Side-chain substitutions in a minibinder for superoxide dismutase

The target is superoxide dismutase from the PVC group, possibly a single domain of it.

Target sequence: MKIFYSLLICTVLSIVMQSSQAHCQIPCGIYDDLMRIHMMEEHVVTIEKSIKKLAEKPNQNQAIRWVMSKDSHADQLSEIVTYYFMTQRIKPSMPDYAKKLGLLHEILVASMKAKQEADLKHVKTLNELIHAFEHAYLGEAHQH

Starting binder sequence: SEIEYLRHLLRRFQRFYRKDERRERANPGTPEGEQARRNRRRVQRHMQYVREDLQVLEAQAAS

Predicted starting complex, target first:
Amino acid sequence: MKIFYSLLICTVLSIVMQSSQAHCQIPCGIYDDLMRIHMMEEHVVTIEKSIKKLAEKPNQNQAIRWVMSKDSHADQLSEIVTYYFMTQRIKPSMPDYAKKLGLLHEILVASMKAKQEADLKHVKTLNELIHAFEHAYLGEAHQH
Amino acid sequence: SEIEYLRHLLRRFQRFYRKDERRERANPGTPEGEQARRNRRRVQRHMQYVREDLQVLEAQAAS
Repeated sequence: MKIFYSLLICTVLSIVMQSSQAHCQIPCGIYDDLMRIHMMEEHVVTIEKSIKKLAEKPNQNQAIRWVMSKDSHADQLSEIVTYYFMTQRIKPSMPDYAKKLGLLHEILVASMKAKQEADLKHVKTLNELIHAFEHAYLGEAHQH
Repeated sequence: SEIEYLRHLLRRFQRFYRKDERRERANPGTPEGEQARRNRRRVQRHMQYVREDLQVLEAQAAS
């Protein structure tokens, strides 16, 4: 649970208790986290489109462009995983630290496999892993 | 300000929502369409959190 308590002192006689708190303090890392998760999902959408276009057996020039798009978006997904989540957001003090890192590593492996092989099974795996990471990292039990 | 920051985030999430909505509508009855629906619902949930925080902060600023 990451609700930060920022209370102005309110007093006293004829008490009106006003508990007015945002879900997080600003600047709030959780909303940047949510933005990054959605960006990761959009990269997976582009990877999927590229794979489907490659399956249509385009000419050589178009096939090269779809491979480049697929690989570029897999790289951008991996950059979010490594440079944002692994280095800035996942701290050793967090609950389930090893599980969260494990899921992020699995996303990196699936991203690499999506570059190596234009197969929709890797899109399915990426979507499942991103969903699992969101649940482990944000956790419904940790949001009140 | 924090209010301006959240308004910016909400606009970005609204753009993601519209993209997911169009993709869902363009791909009915397919796995791609179902994934777009799941993504859209997720963005919608996140947008609701931002709206609730904005309401709290705007009420505090008005008092």

All structures and binding outcomes described here are computed predictions, not measurements.

How is Tyr49→Met expected to compare with the starting design, the initial reference? Binder Tyr49, on helix 2, hydrogen-bonds through its backbone to target Tyr31.

Prediction: Binding is likely impaired. The variant has no reliably modelled position on the target. Methionine could make the same backbone bond, so the loss may reflect a role for the tyrosine ring.

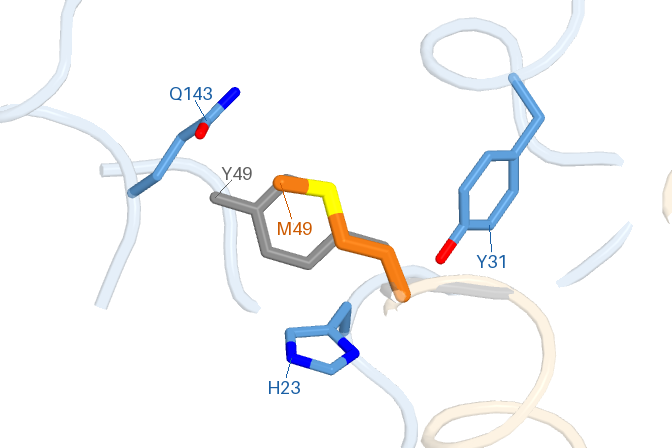
Tyr49→Met laid onto the reference pose near target His23, Tyr31 and Gln143, with the old side chain gray, the new one orange and target residues blue. Dashes in these pictures mark polar contacts in a single prediction; the text follows the consensus of the predictions, so the two can differ.

Is Tyr49→Glu, at the same position beside target Tyr31, a poorer binder than the reference?

Prediction: Yes, a poorer binder. Its placement is too uncertain to describe contacts. A short, charged side chain is probably a poor stand-in for a broad aromatic one.

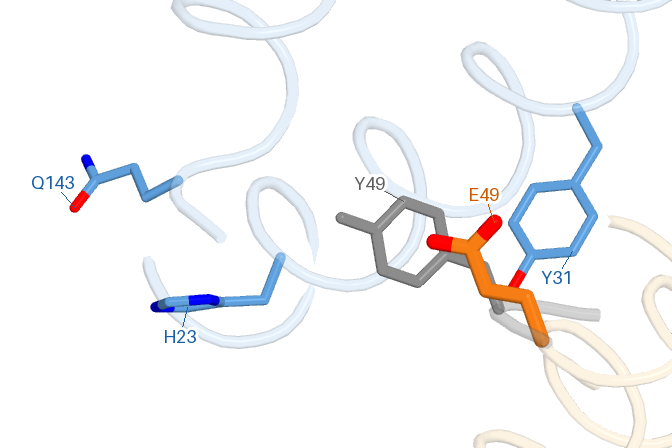
Tyr49→Glu with target His23, Tyr31 and Gln143.

Does Asn39→Gln bind more tightly than the reference? Binder Asn39, on helix 2, only grazes target Glu41 and Val45.

Prediction: Yes, it binds more tightly, and it becomes the reference. Gln39 rests against target Glu41, probably because an extra methylene gives the amide more reach. Elsewhere, binder Asp20 is no longer close to the like charge of target Glu42, while binder His46 loses its hydrogen bond to target Glu134.

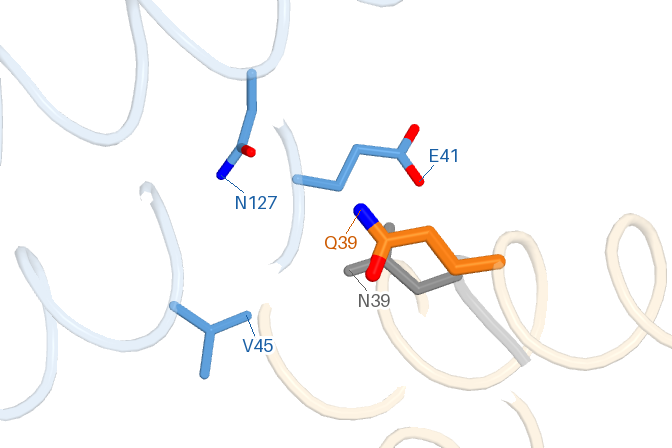
Asn39→Gln with target Glu41, Val45 and Asn127.

What is the expected effect of Leu9→Ser? Binder Leu9, on helix 1, lies against target Tyr31.

Prediction: Binding is likely improved, and Ser9 joins Gln39 in the reference. Serine only brushes target Tyr31 and Met35, but the binder repositions and its Asp20 gains a hydrogen bond to target His38. Binder Phe13 leaves that histidine, and binder Glu32 loses both a repulsion with target Glu48 and a salt bridge with target Lys52. The benefit may come from this repositioning, since serine itself adds little contact.

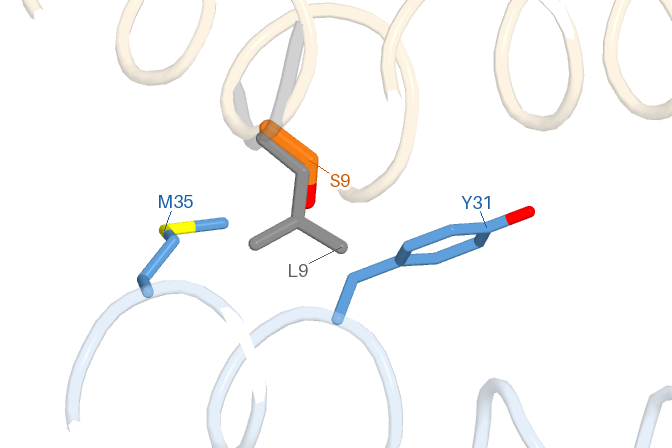
Leu9→Ser with target Tyr31 and Met35, the old binder laid onto the new pose.

Is Tyr49→Glu a poorer binder when made in this updated reference? Binder Tyr49 now sits against target Tyr31.

Prediction: Yes, a far poorer binder. Again no dependable arrangement of the complex emerges. Together with the methionine variant, this suggests that the aromatic ring helps seat helix 2 near target Tyr31.

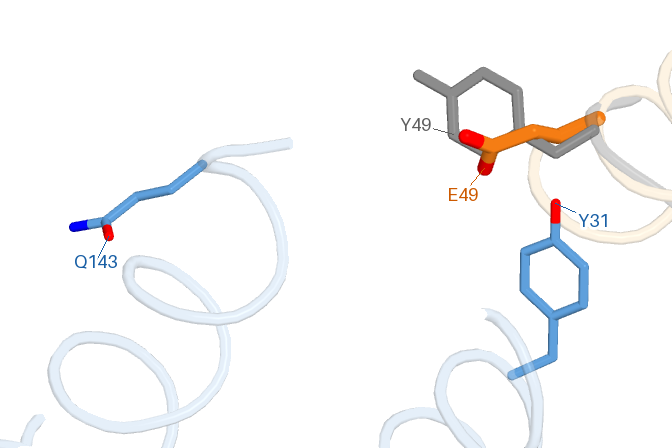
Tyr49→Glu with target Tyr31 and Gln143.

Does Gln35→Ile tighten binding? Binder Gln35, on helix 2, has only marginal contact with target Val45 and Asn127.

Prediction: No, binding is essentially unchanged, and Gln35 stays. Isoleucine just grazes target Asn127, so it probably buries little surface. The binder shifts, bringing its Tyr5 against target Cys28, with a hydrogen bond to that residue's backbone. Perhaps offsetting this, binder Phe16 leaves target Met39, binder Val43 leaves target His38, and binder Glu32 nears the like charge of target Glu48.

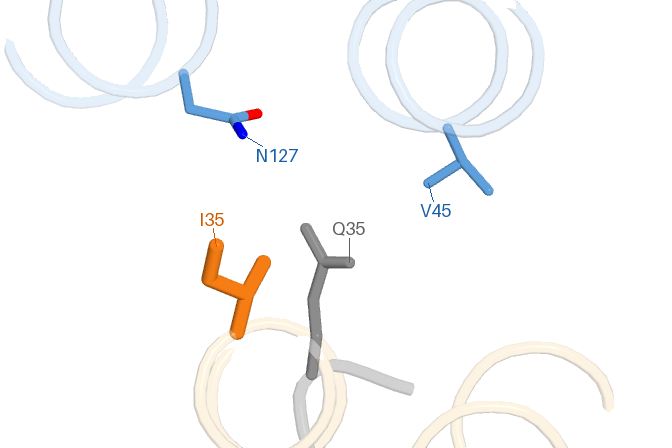
Gln35→Ile with target Val45 and Asn127.

How is Phe13→Ala expected to fare? Binder Phe13, on helix 1, presses against target Tyr31, Leu34 and Met35.

Prediction: Binding is likely to be severely impaired. The variant cannot be placed with confidence. Alanine's methyl group is presumably too small to cover the hydrophobic patch that the phenyl ring occupies.

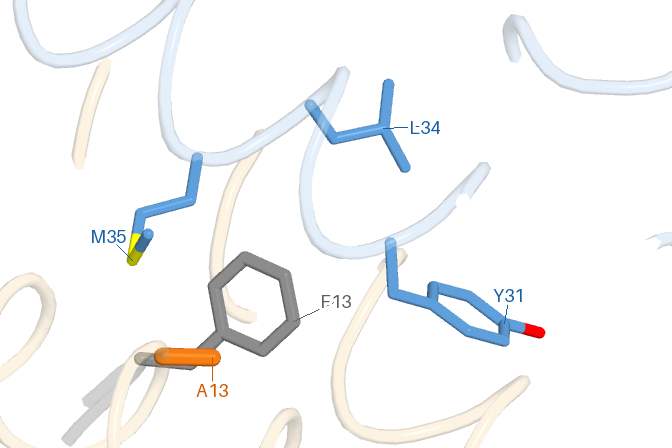
Phe13→Ala with target Tyr31, Leu34 and Met35.

Is Tyr5→Ile a poorer binder than the reference? Binder Tyr5, near the start of helix 1, leans on target Asp32.

Prediction: Yes, a poorer binder. Ile5 makes no consistent contact with the target, and the binder moves. Isoleucine probably lacks the reach and the polar tip that suit tyrosine to an aspartate neighbor.

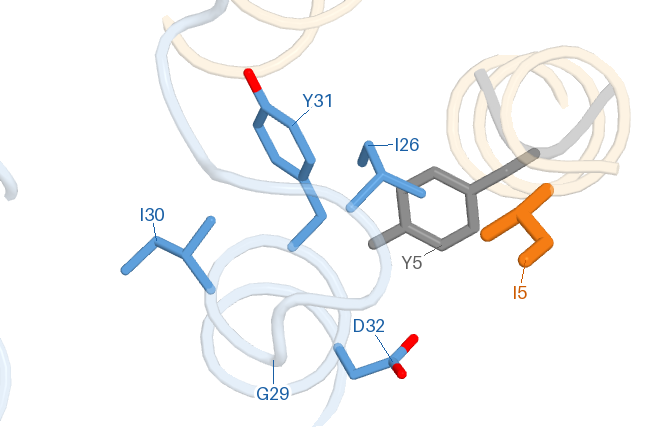
Tyr5→Ile with target Ile26, Gly29, Ile30, Tyr31 and Asp32.

Does Asp53→Lys bind more tightly than the reference? Binder Asp53, on helix 2, hydrogen-bonds to target Tyr31.

Prediction: No; binding is much weaker. Lys53 finds no stable partner. Aspartate can accept a hydrogen bond from a tyrosine hydroxyl and lysine's charged amine cannot, which may explain the loss. New contacts from binder Gln35, Gln39 and Arg42 to target Asn127, Glu41 and Glu134, respectively, do not compensate.

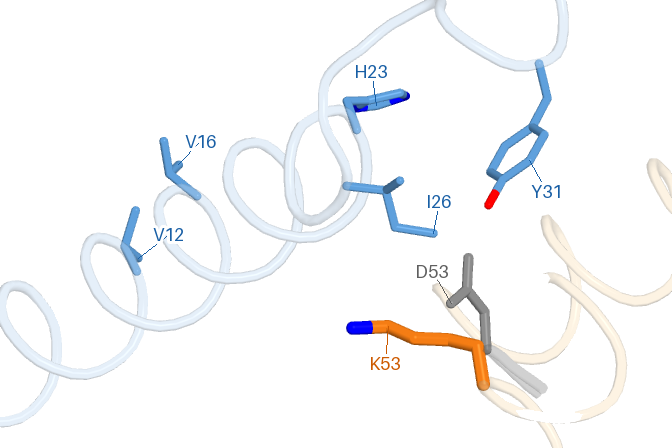
Asp53→Lys with target Val12, Val16, His23, Ile26 and Tyr31.

What outcome is expected for Phe16→Trp? Binder Phe16, on helix 1, nestles among target Met35, His38, Met39 and Glu42.

Prediction: Binding is likely to be greatly impaired. No trustworthy pose is found. Although tryptophan is also aromatic, its larger ring system may not fit a site that phenylalanine already fills.

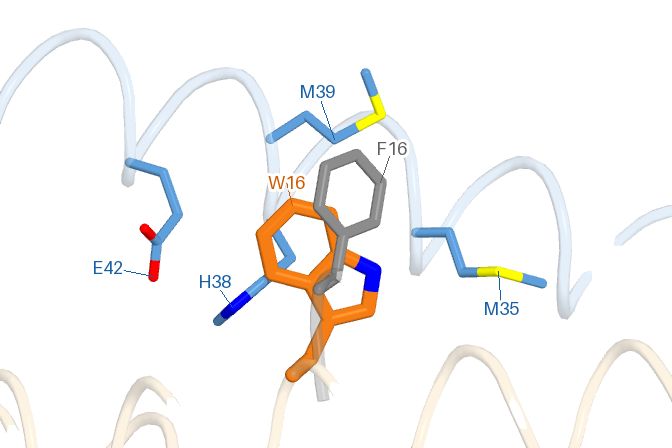
Phe16→Trp with target Met35, His38, Met39 and Glu42.

Is Arg42→Gln a poorer binder than the reference? Binder Arg42, on helix 2, forms salt bridges with target Glu41 and Glu134.

Prediction: Yes, a much poorer binder. Where it sits on the target becomes uncertain. Glutamine is shorter and neutral, so the likely cause is the loss of a positive charge that reaches these glutamates.

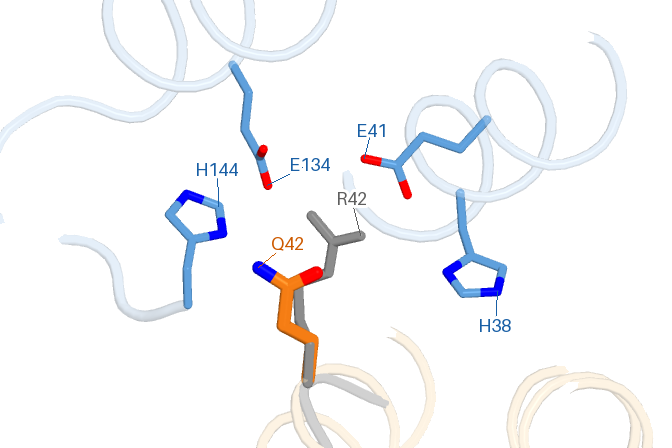
Arg42→Gln laid onto the reference pose, with target His38, Glu41, Glu134 and His144.

Does Lys19→Ala bind more tightly? Binder Lys19, on helix 1, makes a salt bridge with target Glu42.

Prediction: No; binding is weaker. Ala19 scarcely reaches target Glu42, and the missing charge pair is the probable cause. A salt bridge regained between binder Glu32 and target Lys52 does not make up for it.

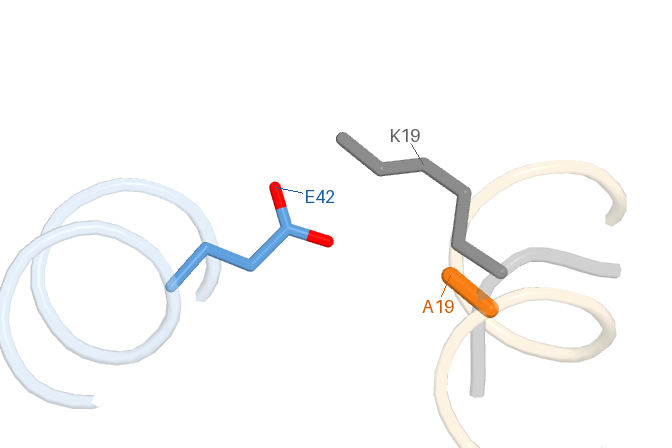
Lys19→Ala with target Glu42.

How is Asp20→Tyr expected to compare with the reference? Binder Asp20, on helix 1, hydrogen-bonds to target His38 and lies near the like charge of target Glu42.

Prediction: Binding is likely to be greatly improved, and Tyr20 enters the reference. Tyrosine keeps a hydrogen bond to target His38 and lies against both it and target Glu42. The binder resettles: its Arg23 trades contact with target Val45 for a salt bridge with target Glu42, while its Arg42 touches target His38 and its His46 hydrogen-bonds to that same residue. Removing a repulsion and adding ring contact probably both contribute.

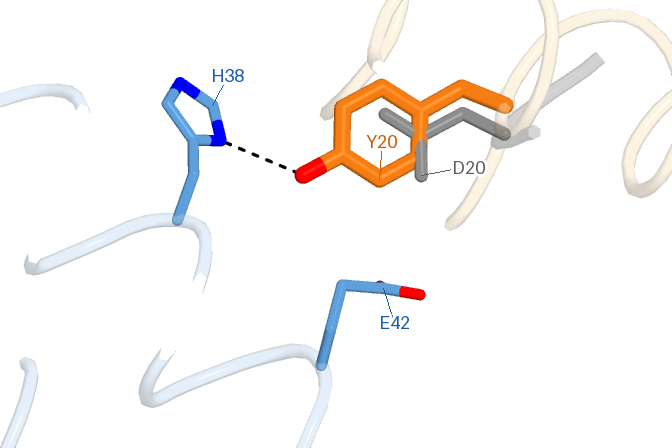
Asp20→Tyr with target His38 and Glu42.

Is Asp53→Gln a poorer binder than this reference? Binder Asp53 now touches target Ala22 and His23, and hydrogen-bonds to the His23 backbone and to target Tyr31.

Prediction: No, an equivalent binder, and Asp53 stays. Gln53 lies against target Tyr31 and still hydrogen-bonds to it. Binder Tyr5 moves its hydrogen bond from target Asp32 to the Tyr31 backbone and, along with binder Ser9, gains contact with Tyr31. Binder Tyr49 loses its backbone bond to that residue, and binder His46 no longer rests against target His38. Set beside the lysine variant, this suggests that the hydrogen bond from position 53 matters more than a negative charge.

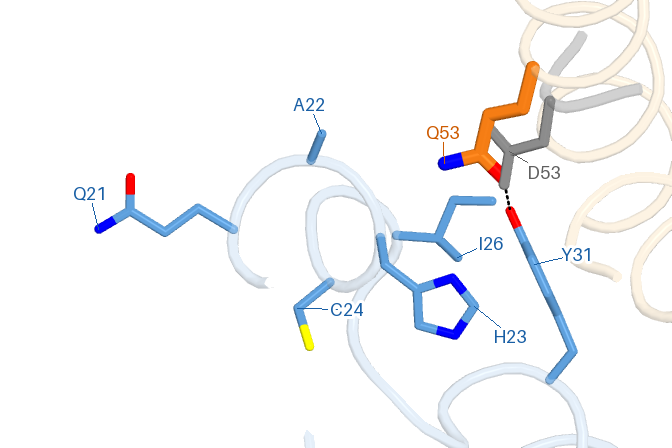
Asp53→Gln with target Gln21, Ala22, His23, Cys24, Ile26 and Tyr31.

Does Glu52→Lys bind more tightly than the reference? Binder Glu52, on helix 2, touches and hydrogen-bonds to target His23.

Prediction: No, binding is essentially unchanged, and the substitution is not kept. The new lysine has no lasting target contact. Separately, binder Glu32 gains a salt bridge with the target's own Lys52. The bond to target His23 probably contributes little, since even a charge reversal is tolerated.

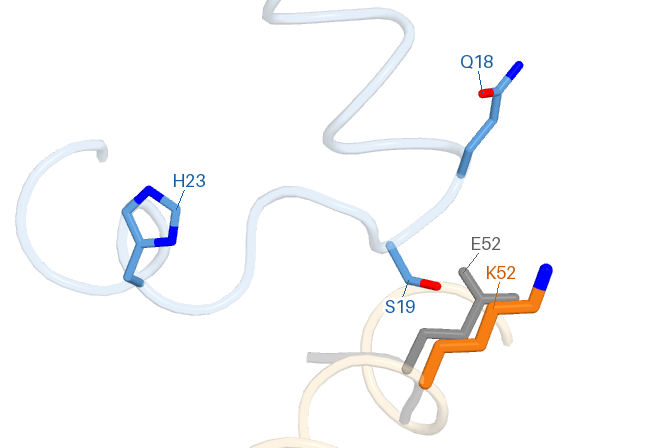
Glu52→Lys with target Gln18, Ser19 and His23.

What is expected of Glu52→Ser, which replaces the same binder partner of target His23?

Prediction: Binding is likely comparable, and the reference stands. Ser52 does not consistently reach the target. That a long acidic, a long basic and a small neutral side chain fare alike suggests that this position is peripheral.

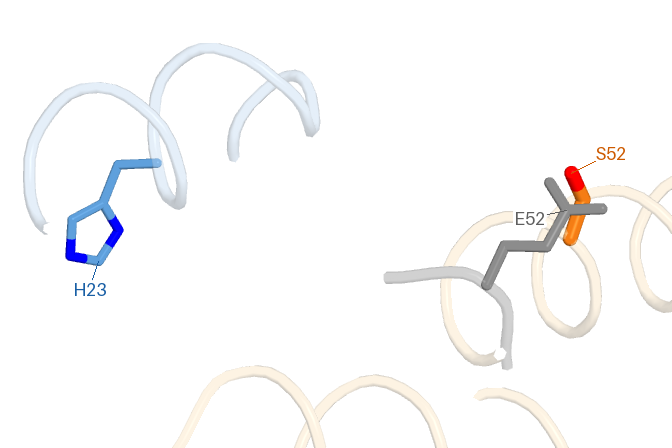
Glu52→Ser with target His23.

The best design overall is Leu9→Ser + Asp20→Tyr + Asn39→Gln. It is predicted to bind far better than the start, and its interface is modelled with confidence.

Final binder sequence: SEIEYLRHSLRRFQRFYRKYERRERANPGTPEGEQARRQRRRVQRHMQYVREDLQVLEAQAAS

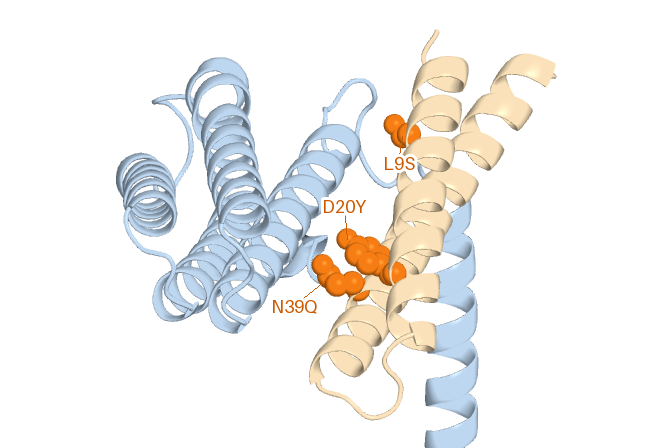
The final complex, with the target pale blue, the binder pale orange and the substituted side chains Ser9, Tyr20 and Gln39 as orange spheres.

What does this target want from a binder? The predictions favor aromatic side chains over the target surface formed by Tyr31, Leu34, Met35, His38 and Met39. Binder Phe13 and Phe16 cover it, and size appears to matter in both directions: alanine at 13 and tryptophan at 16 are each strongly disfavored. Nearby, tyrosine is preferred to isoleucine at binder position 5 and to methionine or glutamate at 49. More hydrophobic contact is not always favored, as serine outranks leucine at 9.

Facing target Glu41, Glu42 and Glu134, the predictions favor long positive side chains at binder Arg42 and Lys19, and glutamine over asparagine at 39. The largest modelled gain comes at binder position 20, where a neutral, hydrogen-bonding ring beside target His38 replaces an acid close to target Glu42.

At binder position 53, they favor a side chain that can accept a hydrogen bond from target Tyr31, either aspartate or glutamine, while positions 35 and 52 tolerate the substitutions tried. On these predictions, the changes to avoid are removing or enlarging the central rings, neutralizing binder Arg42 or Lys19, and placing aspartate at 20 or lysine at 53.